Side-chain changes in an antibody Fv against Shigella flexneri RfbJ

Target, RfbJ (possibly one domain of the protein): MYHSFNIAVIIPCYNEQKAIAKVINDFKTNIPTASIYVFDNNSTDSTAQVAEDAGATVHSVPLKGKGNVVRRMFSDVDADIYLMVDGDDTYDASSAPEMINHLIKNQLDMVVGCRQENGDQNTYRKGHR

Starting Fv: VH: QVQLQESGPGLVKPSETLSLTCTVSGFSIRNRFWHWVRQAPGKGLEWLGVIYNSVLTEYNTPFTSRLTISVDTSKNQFSLKLSSVTAADTAVYYCARTRAGALDHWGQGTLVTVSS VL: EIVLTQSPDFQSVTPKEKVTITCRASQSVDFLLHWYQQKPDQSPKLLIKHTDDLESGIPSRFSGSGSGTDFTLTINSLEAEDAATYYCQQSYSLPSTFGQGTKLEIK

Modelled complex:
Amino acid sequence: MYHSFNIAVIIPCYNEQKAIAKVINDFKTNIPTASIYVFDNNSTDSTAQVAEDAGATVHSVPLKGKGNVVRRMFSDVDADIYLMVDGDDTYDASSAPEMINHLIKNQLDMVVGCRQENGDQNTYRKGHR
Amino acid sequence: QVQLQESGPGLVKPSETLSLTCTVSGFSIRNRFWHWVRQAPGKGLEWLGVIYNSVLTEYNTPFTSRLTISVDTSKNQFSLKLSSVTAADTAVYYCARTRAGALDHWGQGTLVTVSS
Amino acid sequence: EIVLTQSPDFQSVTPKEKVTITCRASQSVDFLLHWYQQKPDQSPKLLIKHTDDLESGIPSRFSGSGSGTDFTLTINSLEAEDAATYYCQQSYSLPSTFGQGTKLEIK
């Protein structure tokens, strides 16, 4: 089902050089047809280079709230589904395919914020909140 | 504006390989699903296959042994090769872009005739 | 493979009349059913995506409905320019498949 949809994985990052490659590779493994974008908040370590070497497209963005990342991803990335995940390796990427299929089946144009802490997940329609 | 344009030889001899290229302009070929569809004269649409980057390629069942779809990101193009053609492969060939499963942009189509 | 069967294969219709075309899937395709219009010597054009979502620039006389296995394309007040062949397509599973087509002609 989700393999007919253009999926963007959006990873906002600040100084995550140790975790970011694993996050990128985990999503490549679990959603092979996803395009992975790292939104680097002017990291002072090797985060941007490590992300690029792992095969992500890196965008530079100032540190701002979650809403500013959402605005930038809609302007900079064209996709059917946007999956926003933290770059600190706290989300289990193996859960993503089932979540995406569920969102598609319920006819939601998706921005999805994924957090494993407390089991919270937020969904957004593209162009709607 | 997204535009798709098929190109290639309009005449192919039986048993040879049909080779077509779709040139995409106004949009990057990366991170999108690209399709080939054909239509024999007077007949309906037949889905041939799809490609996504170098990660996924899928062919319609009758074509799995004869069809190759490939992408060239440096030229913003994707291609079709159909080997061992017969008269049954005479058709208009379309390339198309997917948006959420639907084919929202189509090339103008190119007629390929298989004839001695 | 999911087979899509359209009905009717051909219909001769009077302008301003309501036209209904059906598409039946051999198994559920959920809402991932799309409709295309093809005029003679032209490429197919997307009319409706995801069962009932009218594509930008398509006249509001076109509408879609259905779910699962049974789908309908409706033209509420037929215009002369609507003479064409119509195809349904499912993107629920690979291989993607098309219906056999429905040709509409104006009386």

The starting Fv covers the target's N-terminal stretch from M1 to N6, the loop and strand from P32 to Y37, an acidic loop carrying D78 and D80, and a helix around I104. Binder residues are marked HC (heavy chain) or LC (light chain), and unmarked residues belong to the target. Numbering is sequential along each chain. All structures and binding outcomes here are computed, not measured.

1. With HC A100S and LC F31Y, the binder is expected to bind about as tightly as the start. In HC CDR3, serine keeps alanine's contacts with F5 and D80 and adds a side-chain hydrogen bond to D80. In LC CDR1, tyrosine still lies against I104, K105 and Q107 and now bonds to the I104 backbone. These bonds may only repay the cost of taking the hydroxyls out of water. The start remains the working design.

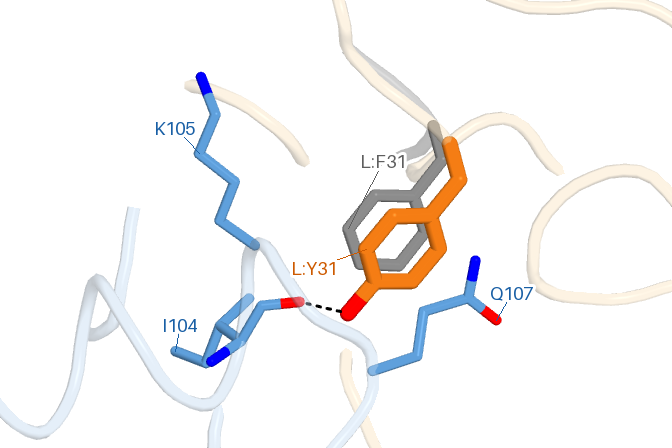
LC F31Y beside I104, K105 and Q107, with the old side chain gray, the new one orange and target residues blue. The close-ups each come from a single predicted structure, whose polar contacts are dashed; only those that persist from model to model count as bonds in the text.

2. In the HC F33H, LC S96W mutant, predicted recognition of the target is better. In HC CDR1, histidine gives up phenylalanine's packing against H3, S4, F5, N6 and T33 for a hydrogen bond to the T33 backbone. In LC CDR3, tryptophan reaches S4, where serine had no lasting contact. Elsewhere, the HC N31 backbone bonds to N6 and LC H50 meets F5. A smaller, polar ring may suit this largely polar patch, though the two changes cannot be separated. Both enter the working design.

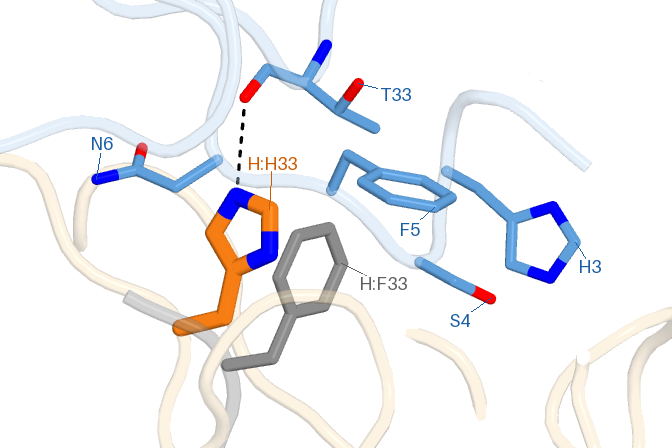
HC F33H with target H3, S4, F5, N6 and T33.

3. The mutant with HC G101A and LC Y92F is predicted to be slightly affinity-enhancing. In HC CDR3, glycine's backbone bond to S4 gives way to alanine packing against S4 and F5, so the methyl group may fill a small gap. In LC CDR3, phenylalanine rests on M1 as tyrosine did, suggesting that this contact needs no hydroxyl. Both changes are carried forward.

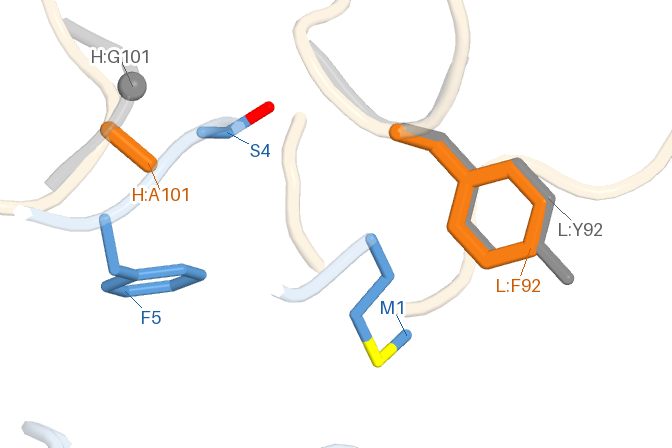
HC G101A and LC Y92F near M1, S4 and F5, with the old binder laid onto the new pose.

4. With HC N31E and LC D53E, the binder is expected to bind less tightly than the working design. The HC CDR1 asparagine packs against and hydrogen-bonds to S35 and Y37. Glutamate loses those contacts and, despite new bonds involving N6 and the D78 backbone, puts a negative charge near D78. Lost strand contacts and repulsion plausibly outweigh the new bond from LC E53, in CDR2, to H128. Neither change is kept.

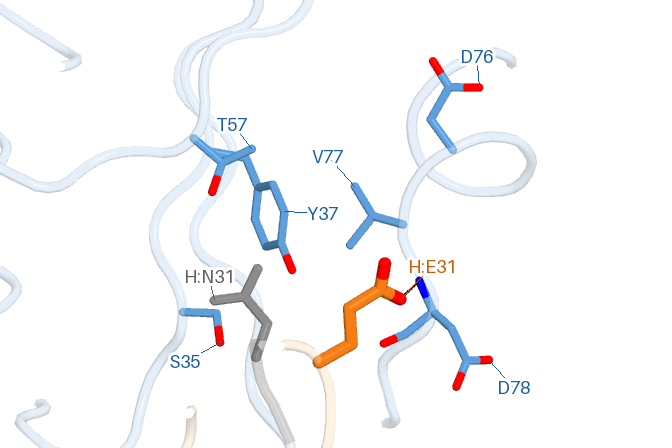
HC N31E among S35, Y37, T57, D76, V77 and D78.

5. In the HC A101T, LC D52E mutant, modelled recognition is slightly poorer. Threonine touches S4 and F5 as alanine does, but the pose shifts, and HC R32 and HC H33 lose their packing against N6. LC position 52 makes no steady contact with either side chain. A branched residue may be a little too bulky at HC 101. The working design stands.

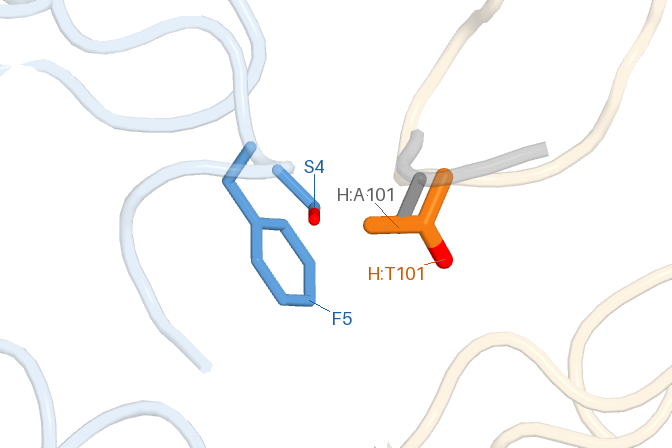
HC A101T beside S4 and F5.

6. The mutant with HC H33F and HC A101G is predicted to be strongly affinity-lowering. It removes the histidine that bonds to N6 and the T33 backbone, along with the methyl group lying against S4 and F5. The Fv cannot be placed on the target with confidence, so there are no new contacts to interpret. Both changes are dropped.

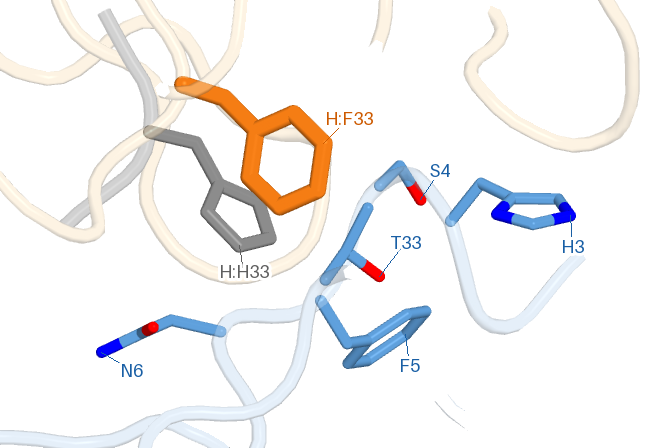
HC H33F with target H3, S4, F5, N6 and T33.

7. With HC Y52F and LC D30S, binding is expected to weaken. The HC CDR2 ring stays on T33 and also meets H3. In LC CDR1, serine touches L108, whereas aspartate only grazes M1 and K105. However, the pose moves, costing packing at N6 and the bond from HC N53 to the T33 backbone, which may matter more than the gains. Neither change is kept.

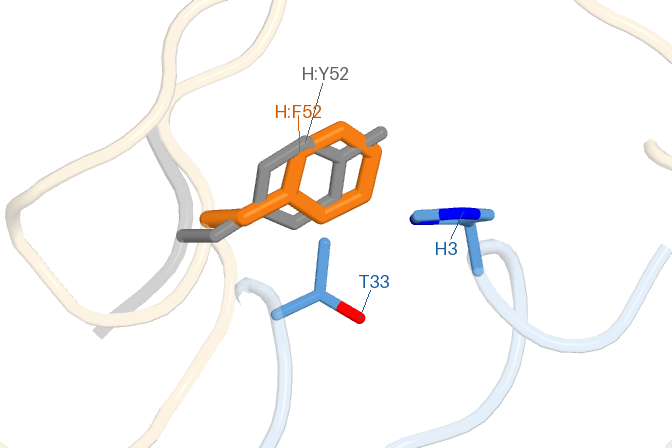
HC Y52F beside H3 and T33.

8. In the HC T98N, HC A100N mutant, predicted recognition is slightly better. Both positions lie in CDR3. At HC 98, threonine's backbone bond to N6 is replaced by a side-chain bond to the S4 backbone. HC N100 keeps its backbone bond to D80 and also packs against it, while HC N31 regains a backbone bond to N6. Short, neutral amides seem to suit this polar surface. Both changes join the working design.

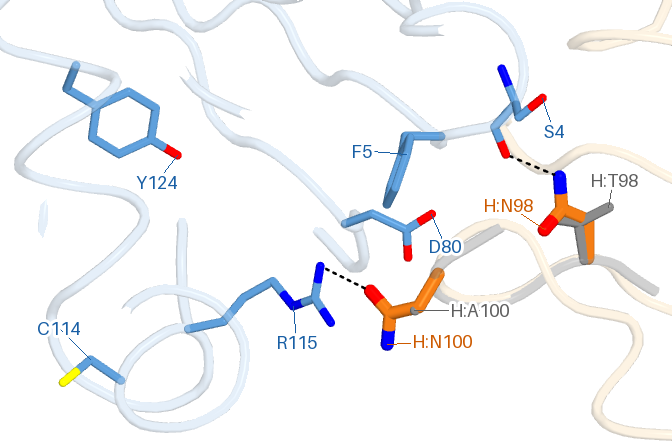
HC T98N and HC A100N with S4, F5, D80, C114, R115 and Y124.

9. The mutant with HC R99N and HC N100K is predicted to be affinity-preserving. HC 99 only brushes the acidic loop, as arginine or as asparagine. Lysine at HC 100 keeps the backbone bond and packing at D80 but forms no salt bridge, which may be why moving the positive charge gains nothing. The working design is unchanged.

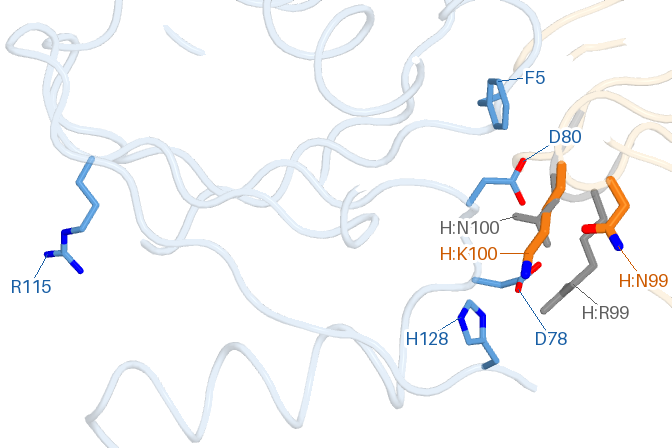
HC R99N and HC N100K with F5, D78, D80, R115 and H128.

10. With HC N53L and LC F92Q, the binder is expected to bind about as tightly. In HC CDR2, asparagine's bonds to S35 and the backbone of T33 and A34 become leucine packing against T33 and A34. LC 92 makes the opposite trade, from packing against M1 to bonding with its backbone. Each swap may be neutral, or the two may cancel. Neither is kept.

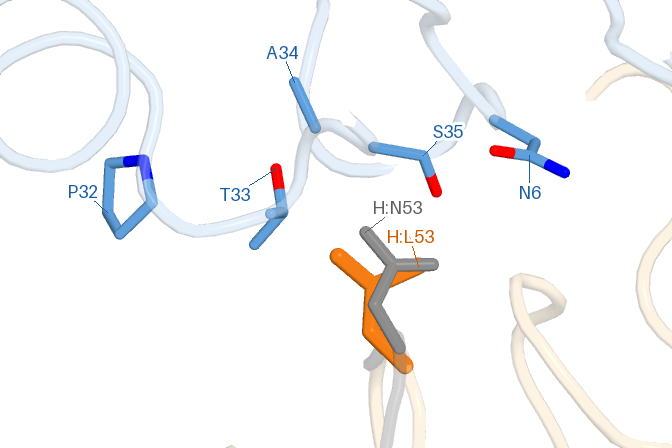
HC N53L near N6, P32, T33, A34 and S35.

11. In the HC H33F, LC F31Y mutant, computed recognition is poorer. Histidine packs against N6 alone, while phenylalanine spreads over H3 to N6 and T33. Tyrosine bonds to the I104 backbone but leaves L108. Despite the broader contact, HC N31 loses bonds to N6 and Y37, and HC N53 loses its bond to T33. The larger ring may be displacing its polar neighbours. The working design stands.

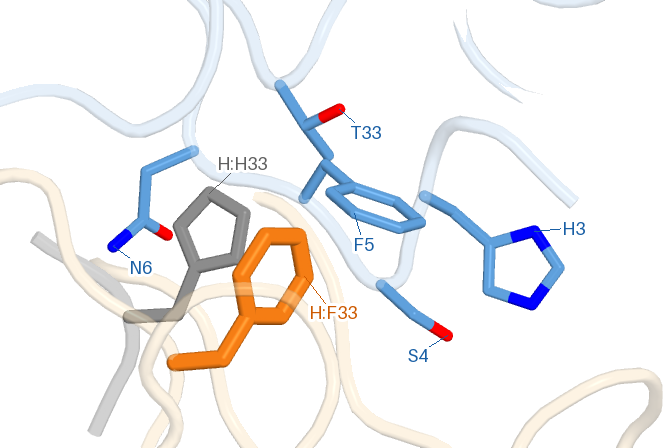
HC H33F beside H3, S4, F5, N6 and T33.

12. The mutant with HC H33F and LC D53E is predicted to be affinity-lowering. The glutamate only skims Q107, H128 and R129, where aspartate has no steady contact. Phenylalanine again packs more widely than histidine, and HC Y52 gains bonds to T33 and S35. Yet the bonds from HC N31 to N6 and HC N53 to T33 disappear again, pointing to the ring as the likelier cause. Both changes are dropped.

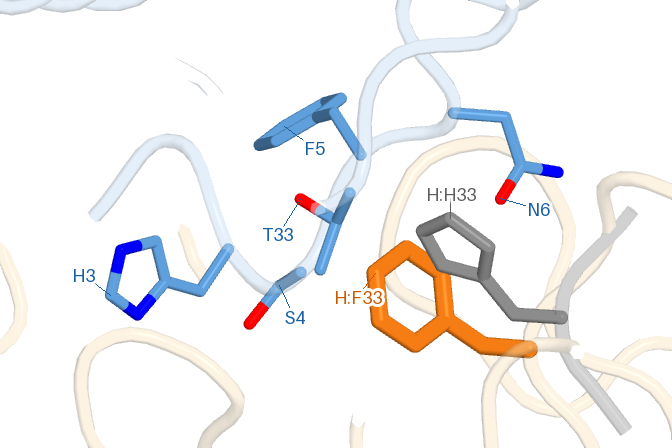
HC H33F against the H3 to N6 stretch and T33.

13. With HC L56S and LC K49Q, the prediction is that binding probably weakens. In HC CDR2, leucine rests against P32, a contact that the short, polar serine does not hold. LC 49 is a framework position with no steady target contact either way. Losing the hydrophobic contact, along with HC R32's packing against N6, could explain a decline. Neither change is kept.

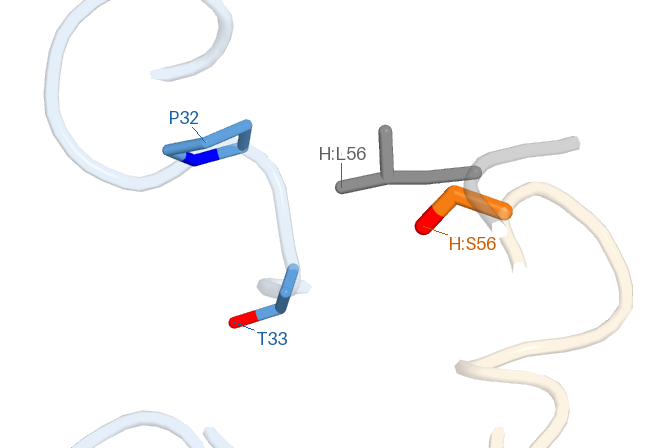
HC L56S beside P32 and T33.

14. In the HC H33Y, HC N100S mutant, predicted recognition is poorer. Tyrosine leaves N6 and bonds to T33 and the H3 backbone. Serine trades packing against D80 for a side-chain bond to it and a contact with F5. The pose shifts, and HC N31 loses its bonds to N6 and S35, so the new bonds appear to come at a neighbour's expense. The working design stays.

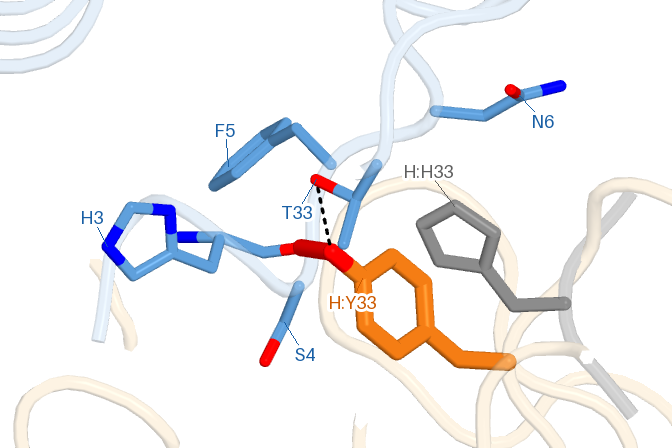
HC H33Y with H3, S4, F5, N6 and T33.

15. The mutant with HC N98T and LC D30W is modelled as affinity-lowering. Threonine returns to a backbone bond with N6 and gives up asparagine's bond to S4. Tryptophan keeps aspartate's contact with M1 and adds K105, while HC N31 rearranges its bonds and HC F27 leaves D78. The added bulk apparently does not offset these losses. Both changes are dropped.

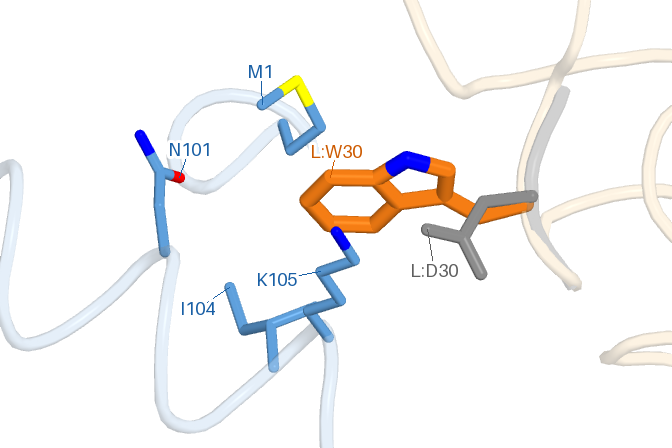
LC D30W near M1, N101, I104 and K105.

16. With HC H33F and HC N100A, the binder is expected to bind less tightly. Alanine keeps the backbone bond to D80 but packs against F5 instead. Phenylalanine extends beyond N6 to H3, S4, F5 and T33, and once more the bonds from HC N31 to N6 and HC N53 to T33 are lost. This again suggests a ring that disturbs its surroundings. Neither change is kept.

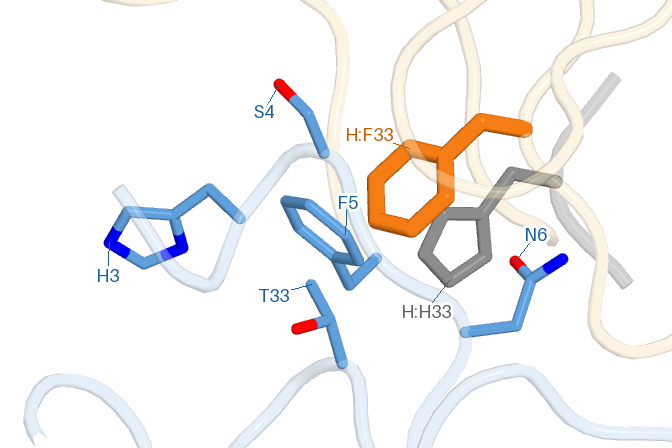
HC H33F among H3, S4, F5, N6 and T33.

17. In the HC H33F, LC W96S mutant, predicted recognition is intact. Phenylalanine adds S4 and F5 to the N6 contact, serine gives up tryptophan's contact with S4, and HC A101 gains a backbone bond to S4. Every poorer mutant with phenylalanine or tyrosine at HC 33 retains LC W96, so two large rings may crowd each other near S4. The contacts do not explain why undoing mutant 2 costs nothing here. The working design is unchanged.

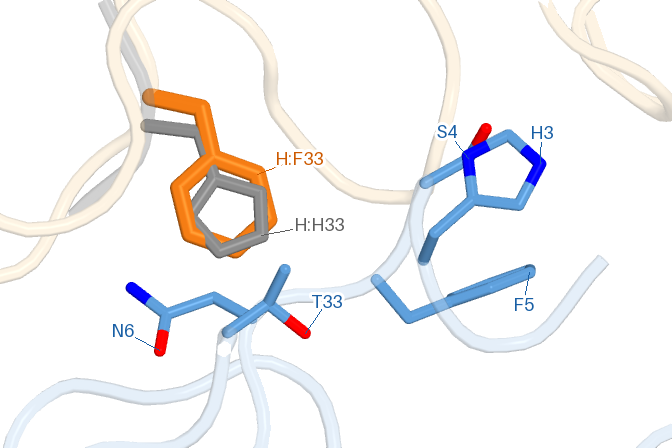
HC H33F shown with H3, S4, F5, N6 and T33.

The best design overall is mutant 8, carrying HC F33H, HC T98N, HC A100N, HC G101A, LC Y92F and LC S96W. It is predicted to bind far better than the start, with moderate confidence in the modelled interface.

Final Fv: VH: QVQLQESGPGLVKPSETLSLTCTVSGFSIRNRHWHWVRQAPGKGLEWLGVIYNSVLTEYNTPFTSRLTISVDTSKNQFSLKLSSVTAADTAVYYCARNRNAALDHWGQGTLVTVSS VL: EIVLTQSPDFQSVTPKEKVTITCRASQSVDFLLHWYQQKPDQSPKLLIKHTDDLESGIPSRFSGSGSGTDFTLTINSLEAEDAATYYCQQSFSLPWTFGQGTKLEIK

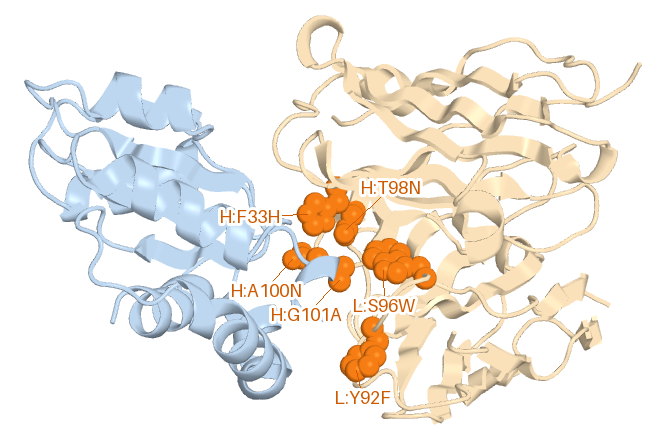
The whole final complex, with the target pale blue, the binder pale orange and side chains that differ from the start as orange spheres.

Against this target, the predictions favor compact polar side chains in the heavy chain. HC N31 bonds to S35 and Y37, HC H33 sits on N6, and HC N98 reaches the S4 backbone. At the acidic loop, HC R32 forms salt bridges with D78 and D80, while HC 100 bonds to D80 through its backbone and accepts several side chains. Nonpolar contacts complete the interface: a small HC A101 on S4 and F5, HC L56 on P32, LC W96 on S4, LC L32 and LC F92 on M1, and LC F31 on I104 and L108.

The predictions disfavor an acid at HC 31 near D78, and phenylalanine or tyrosine at HC 33 alongside LC W96. More tentatively, they disfavor branching at HC 101 and a short polar residue at HC 56. Because the changes come in pairs, these preferences are inferences. Extra contact at one position is a poor guide when it shifts the pose or costs neighbouring residues their hydrogen bonds.